User: How does this starting minibinder sit on its target, a GntR family transcriptional regulator from Actinomycetes?

Target: MPNRPADYLRVVNGITEQINSGELAVGDKLPTYAQLADQYSVSVSTAQAALRILRDRGLVEGQQGKGTFVAEH

Starting design: SVPYEVVNLALEVAEMLDKGEDIKDVKAKEIELKNFIANNEKELIRYAKYIKKVTETIDKALDKYGGDEEELQNIIVDLKVAIHRLYEAA

Here is the predicted structure of the unmutated complex.
């Protein structure tokens, strides 16, 4: 049986594509955890995990109290 | 593959924690995961540090189950990230 991708990968891949296409530009603010959870039909914890993965990859950065933004690349 | 089955079982635990399933059911799934790990030790030895982080994070979540919801939520996020790091290594 093929291994199914986890829900957080759908979020990671979706946001990565928006950044690569320019739909999300450097400095743009991402939707909140709750908005991403709704958009992708995933739990808030899954949206949070996805944003941590994107942050670890250097694609986004958090600003305390201000949200998550597309990082310079 | 053997490391991907660890990922699958661990994701099942993470989803059960997310849904707030009965602690006895979550513990039973974790036992299934730990048995699979023990039964496949040779194939999994090169992933040992990733697997240890996953199982330790599950144990931490179970210790906080029924307690502070925000603290448990943060541990569940940590678990999903740890599982992803195992997935990347496999």
């Amino acid at each position: 049986m093929p291994n199914r991708p986890a829900d957080y990968l759908r979020v990671v891949n979706g946001i990565t594509e928006q950044i690569n296409s320019g739909e999300l530009a450097v400095g743009d603010k991402l939707p909140t955890y709750a908005q991403l959870a709704d958009q992708y039909s995933v739990s808030v914890s899954t949206a949070q995990a996805a944003l941590r993965i994107l942050r670890d990859r250097g694609l986004v950065e958090g600003q305390q109290g201000k949200g998550t933004f597309v990082a310079e690349h | 593959s053997v490391p991907y089955e660890v990922v699958n079982l661990a994701l099942e635990v993470a989803e059960m924690l997310d849904k707030g399933e009965d602690i006895k059911d979550v513990k039973a799934k974790e036992i299934e995961l730990k048995n699979f790990i023990a039964n496949n030790e040779k194939e999994l030895i090169r992933y040992a540090k990733y697997i240890k982080k996953v199982t330790e994070t599950i144990d931490k979540a179970l210790d906080k189950y029924g307690g502070d919801e925000e603290e448990l939520q943060n541990i569940i996020v940590d678990l999903k990230v740890a599982i992803h790091r195992l997935y990347e290594a496999a």

Model: Mostly through its fourth helix, which lies across the target's Y8, L9 and the helical stretch from S45 to R57. Binder V77, V81, H84 and Y87 supply packing, Q73, K80 and H84 make hydrogen bonds, and D78, R85 and E88 form salt bridges. The first helix adds L11 and D18. Nothing here is measured: structures and outcomes alike come from computational prediction. Each candidate makes swaps in the binder and is compared with the reference, the best design so far.

User: What about Y4H+I83W? Y4 has no lasting target contact, and I83 grazes target Y8.

Model: The pair is predicted to destabilize the complex severely, and no reliable pose emerges. Tryptophan may be too bulky at 83, but neither swap is tested alone.

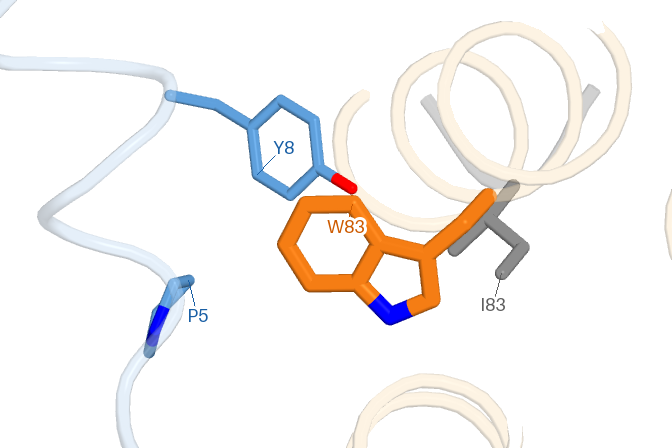
Close-up of I83W near target P5 and Y8, with the old side chain gray, the new one orange and target residues blue. These views use one predicted model apiece and draw its polar contacts as dashes; the text counts only contacts that most of the models share.

User: And I83M+E88L, where E88 forms a salt bridge with target R57?

Model: That comes out behind in the prediction. M83 still only brushes target Y8, and L88 loses hold of the target. The missing bridge could matter, though methionine may share the blame.

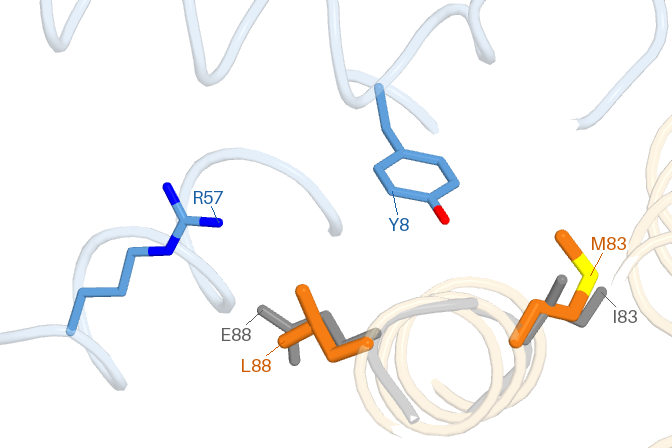
Close-up of I83M+E88L with target Y8 and R57.

User: Y4D+Q73N? Q73 rests on target S45 and hydrogen-bonds to Q48.

Model: A predicted gain, so both swaps enter the reference. The shorter N73 keeps the bond to target Q48 without the packing, and D4 makes no lasting contact. These contacts don't explain the gain.

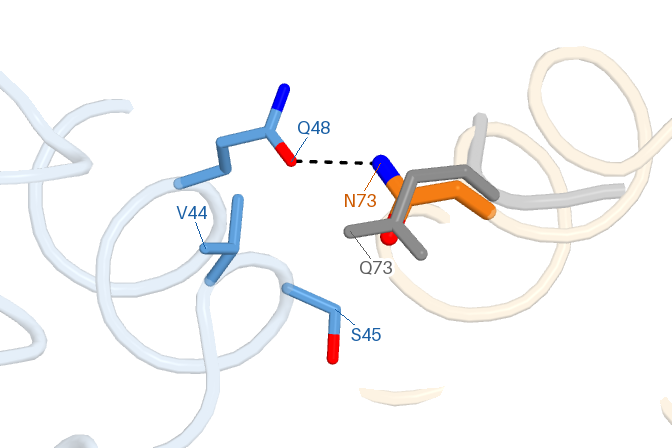
Close-up of Q73N with target V44, S45 and Q48.

User: Neither D4 nor N8 of the binder holds on to the target. What does D4L+N8W do?

Model: The prediction is about level, and the reference stays. Neither new side chain settles on the target, so the added hydrophobic surface apparently finds nothing to cover.

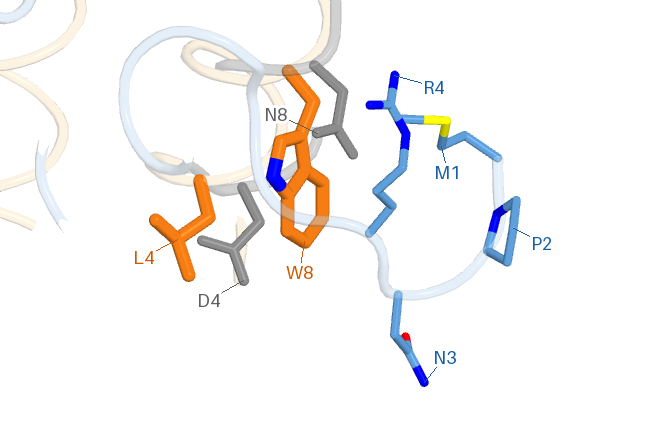
Close-up of D4L+N8W with target M1, P2, N3 and R4.

User: How about E15Q+K80E? E15 sits near the like charge of target D7, while K80 hydrogen-bonds to target S43, S45 and T46 and packs against A49.

Model: It is far less likely to bind, by the model. Q15 skims target D7, and E80 bonds to and rests on T46 alone. Binder D18 and N73 also lose their bonds to target S45 and Q48. Reversing the charge at 80 is the likelier cause, though this pair cannot settle that.

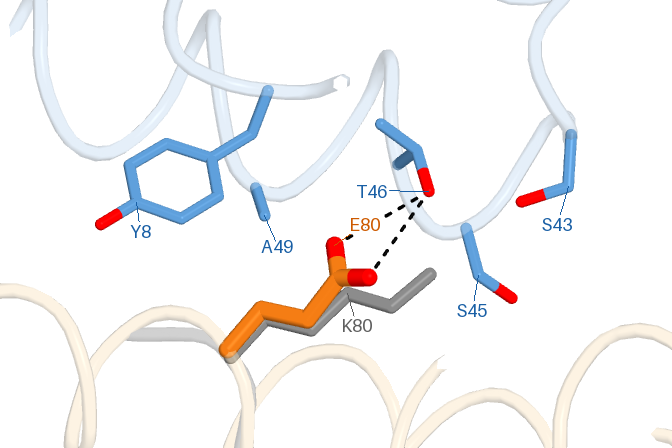
Close-up of K80E with target Y8, S43, S45, T46 and A49.

User: What of E5G+K80Q, changing that same lysine along with E5, which has no steady partner on the target?

Model: No appreciable change is predicted, so neither is kept. G5 stays uninvolved, while Q80 bonds to target T46 and packs against T46 and A49. Lysine's positive charge seems dispensable.

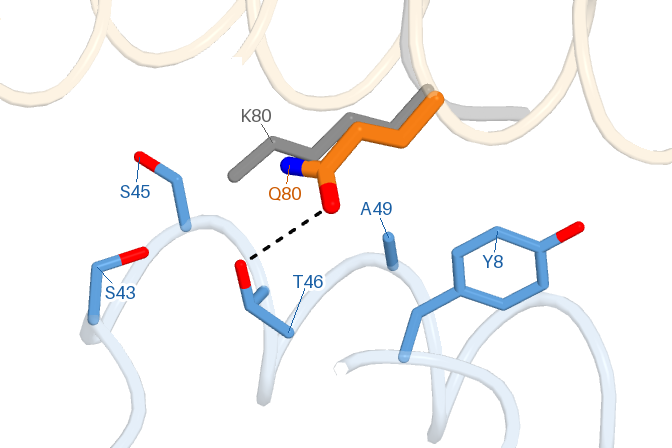
Close-up of K80Q with target Y8, S43, S45, T46 and A49.

User: V77W+H84L? V77 nestles against target S45, Q48 and A49. H84 hydrogen-bonds to target Y8 and packs against Y8 and I53.

Model: A large predicted loss, with no dependable pose. Tryptophan may overcrowd a snug site, and leucine cannot make histidine's hydrogen bond. Either could be responsible.

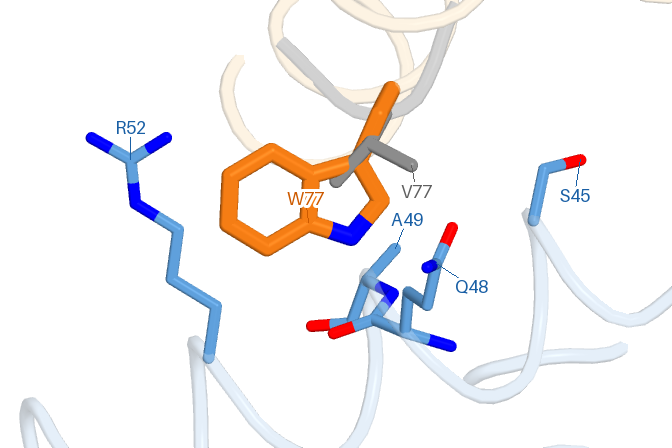
Close-up of V77W with target S45, Q48, A49 and R52.

User: What does K80E do alone to the lysine's site at target S43, S45, T46 and A49?

Model: It comes out far behind in the prediction, so this swap suffices for a large loss. E80 retains only target T46 and A49. Binder D18 shifts its bond from target S45 to T46, N73 lets go of Q48, and L11 picks up Y8. A negative charge probably suits this spot poorly, perhaps because binder D18 already brings one to the same patch.

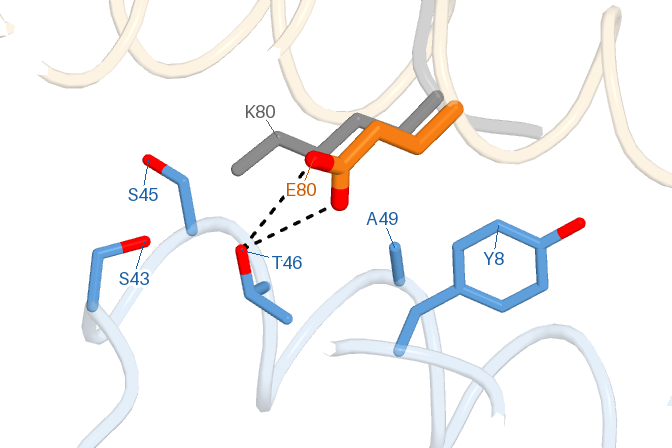
Close-up of K80E with target Y8, S43, S45, T46 and A49.

User: And L11Y+E15K? L11 leans on target A6, and E15 lies near target D7.

Model: The pair is predicted to destabilize the complex. Y11 packs against target P5, D7 and Y8 and hydrogen-bonds to D7, while K15 finds no steady partner. Binder V7 and Y87 also reach target P5 and R4. The broader contact brings no benefit, and the cause of the loss is unclear.

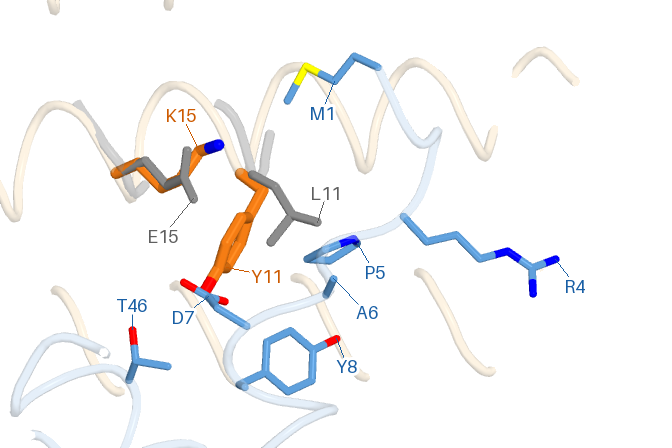
Close-up of L11Y+E15K with target M1, R4, P5, A6, D7, Y8 and T46.

User: K80I, replacing the lysine that bonds to target S43, S45 and T46?

Model: This comes out ahead in the prediction and joins the reference. I80 packs against target Y8 and A49, and binder L11 now meets Y8 too. Binder D18 and N73 lose their bonds to target S45 and Q48, as with K80E, so those losses alone hardly explain glutamate's result. Nonpolar packing likely outweighs lysine's hydrogen bonds while avoiding the cost of burying a charge.

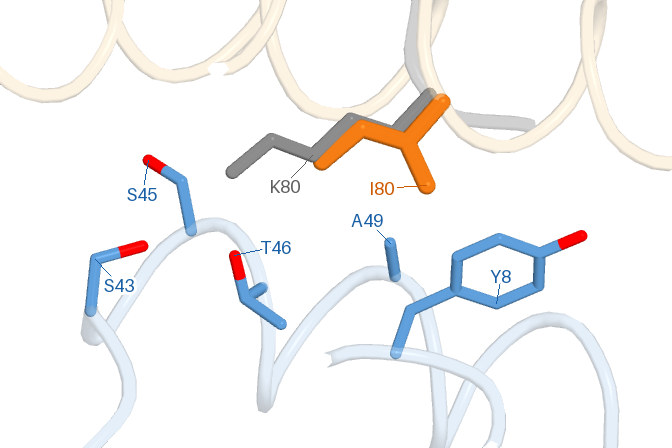
Close-up of K80I with target Y8, S43, S45, T46 and A49.

User: What about L17I+F36L, in the first and second helices? Neither residue engages the target.

Model: It is more likely to bind, by the model, and becomes the reference. Neither new residue engages the target either. A change in the binder's own packing is conceivable, but the contacts offer no explanation.

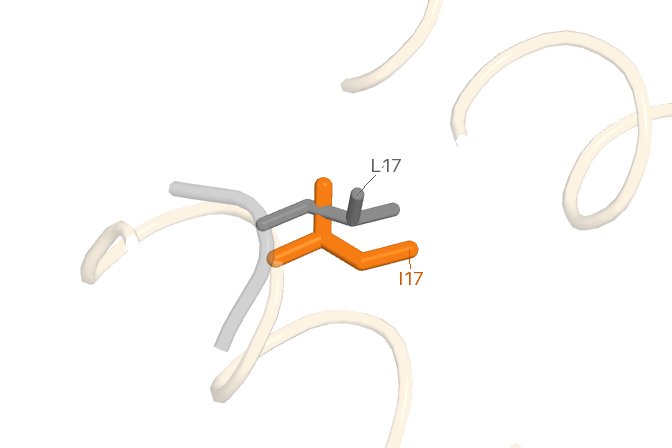
Close-up of L17I, with no target residue near enough to be drawn.

User: E15R, at the glutamate beside target D7?

Model: The prediction hardly moves, and E15 stays. R15 forms no lasting salt bridge, and the like-charge pairing it removes seems to cost little.

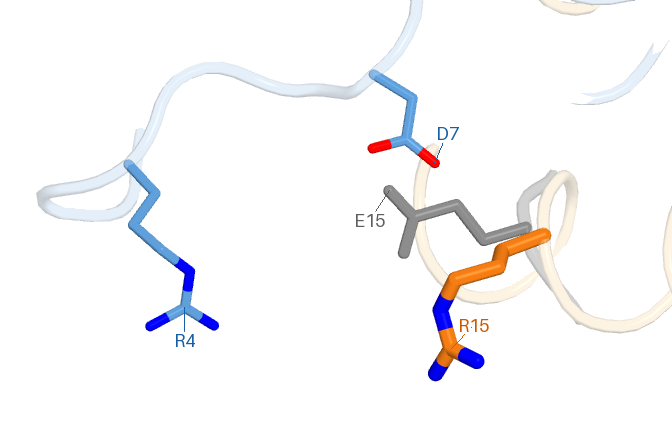
Close-up of E15R with target R4 and D7.

User: In this reference, H84 hydrogen-bonds to target Y8 and R57 and packs against Y8 and I53. What does H84V do?

Model: It is predicted to destabilize the complex sharply. V84 preserves the packing but cannot make the hydrogen bonds. Binder L11 slips off target Y8, I76 leaves S45, and D18 switches from T46 to S45. The polar contacts at 84 may hold the whole interface in register.

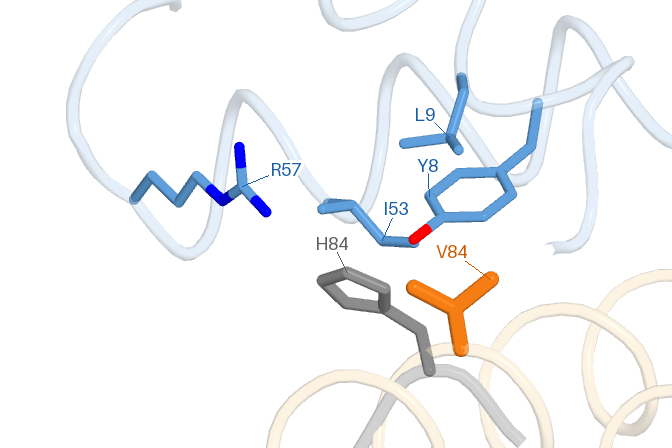
Close-up of H84V with target Y8, L9, I53 and R57.

User: And H84R, at that same site among target Y8, I53 and R57?

Model: A large predicted loss, with no trustworthy pose. Arginine can hydrogen-bond, but it is probably too long here, and it would put a positive charge beside target R57.

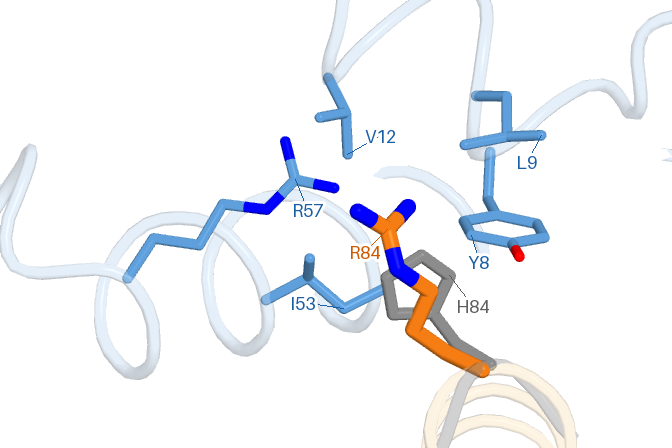
Close-up of H84R laid onto the earlier design's pose, with target Y8, L9, V12, I53 and R57.

User: How does H84D fare there?

Model: It draws about level in the prediction, so histidine remains. D84 bonds to target Y8, packs against Y8 and I53, and forms a salt bridge with R57. Binder I80 and Y87 add packing on target T46 and L9. The site seems to want a compact polar residue that can engage both Y8 and R57.

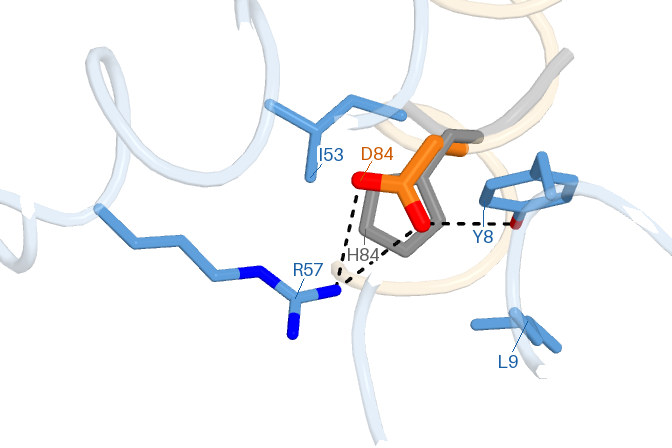
Close-up of H84D with target Y8, L9, I53 and R57.

User: R85K+E88D? R85 bridges to target D56 while lying near the like-charged R52, and E88 bridges to target R57.

Model: The predicted effect is about neutral, and the reference stands. Both new residues lose steady contact, while binder Y87 gains packing on target L9. These bridges look dispensable, at least with the charges preserved, so a lost bridge alone may not explain I83M+E88L.

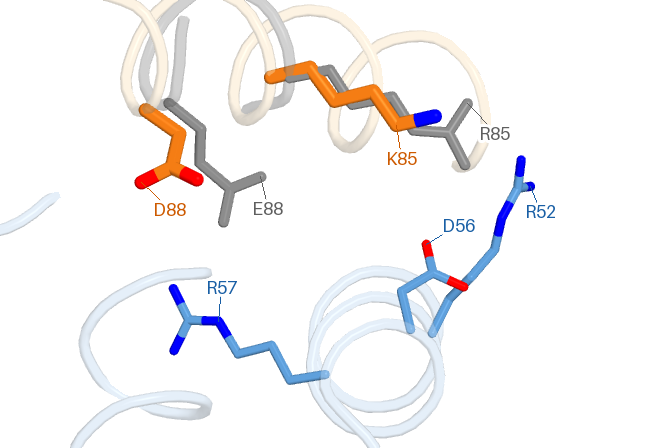
Close-up of R85K+E88D with target R52, D56 and R57.

User: D4K+L11K? D4 has no lasting contact, and L11 rests on target Y8.

Model: The pair is much less likely to bind, by the model. K4 stays free, and K11 lies against target A6 and Y8. A charge may be unwelcome in that nonpolar contact, though the reversal at 4 could contribute.

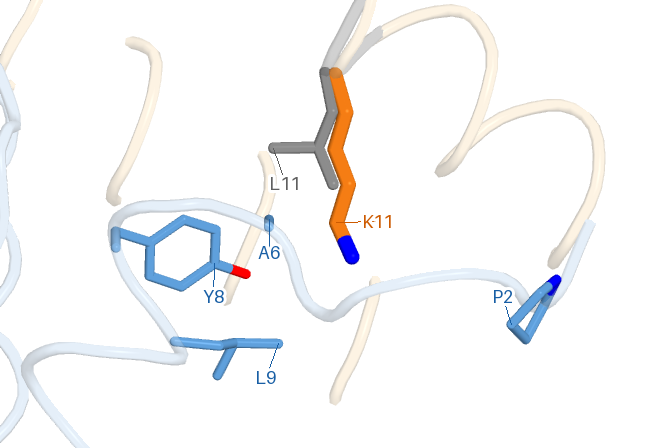
Close-up of L11K with target P2, A6, Y8 and L9.

User: What about V77F+R85I? V77 sits against target S45, Q48 and A49, and R85 pairs with target D56.

Model: A predicted loss. F77 trades target S45 for R52, I85 loses contact, and binder D78 gives up its bridge to R52. Binder E15 gains packing and a backbone hydrogen bond at target D7, and I80 reaches T46, without making up the difference. The ring may crowd R52, but its effect isn't separated from that of R85I.

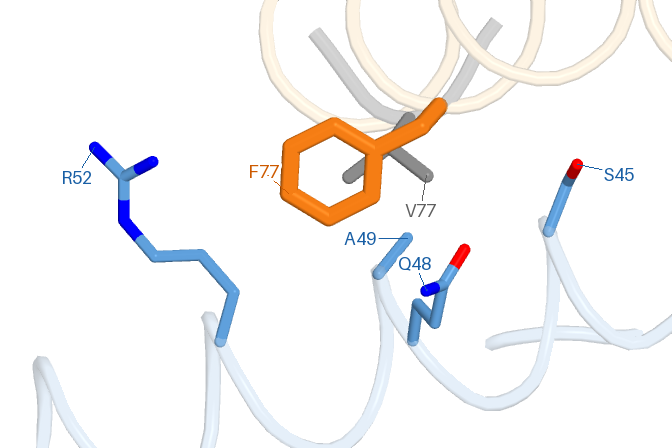
Close-up of V77F with target S45, Q48, A49 and R52.

User: D18A+E88D? D18 hydrogen-bonds to target S43 and T46, and E88 pairs with target R57.

Model: It comes out far behind in the prediction. A18 scarcely reaches target S43 and D88 has no steady partner, though binder I80 gains packing on T46. Since E88D is tolerated alongside R85K, losing D18's hydrogen bonds is the likelier cause.

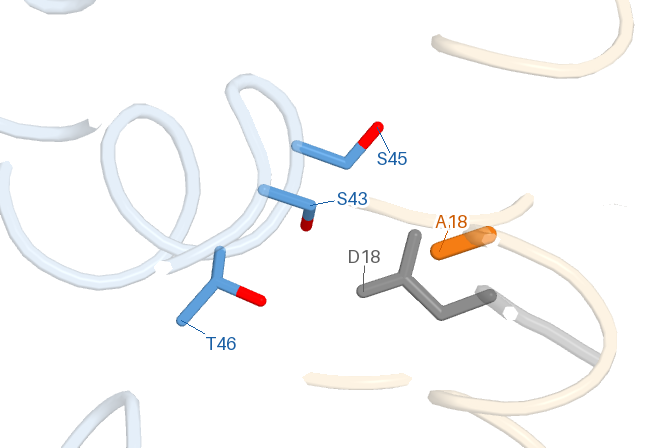
Close-up of D18A with target S43, S45 and T46.

User: Which design is best overall, and what does this target want?

Model: The best carries Y4D+L17I+F36L+Q73N+K80I. It has a confidently predicted interface and is far more likely to bind than the start, by the model.

Final design: SVPDEVVNLALEVAEMIDKGEDIKDVKAKEIELKNLIANNEKELIRYAKYIKKVTETIDKALDKYGGDEEELNNIIVDLIVAIHRLYEAA

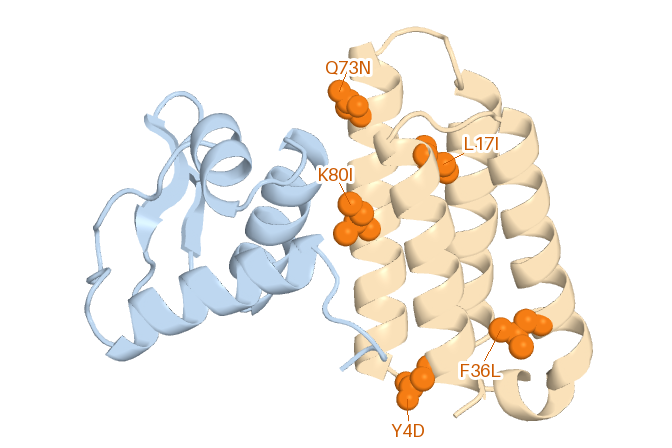
The whole final complex, with the target pale blue, the binder pale orange and side chains that differ from the start as orange spheres.

The predictions favor a helix laid across target Y8, A49 and I53. The clearest preferences are at binder 80, for a nonpolar side chain such as isoleucine against target Y8 and A49, and at binder 84, for a compact polar one, histidine or aspartate, that engages target Y8 and R57.

Paired swaps suggest, less firmly, keeping a small valine at 77, leucine at 11 and a hydrogen-bonding aspartate at 18 facing target S43 and T46. Binder V81 and D78 also meet the target but are untested. The salt bridges from 85 and 88 appear less important, as does the charge at 15.

The predictions argue against glutamate at 80 and valine or arginine at 84. More tentatively, they disfavor large aromatics at 77 and 83, and lysine or tyrosine at 11.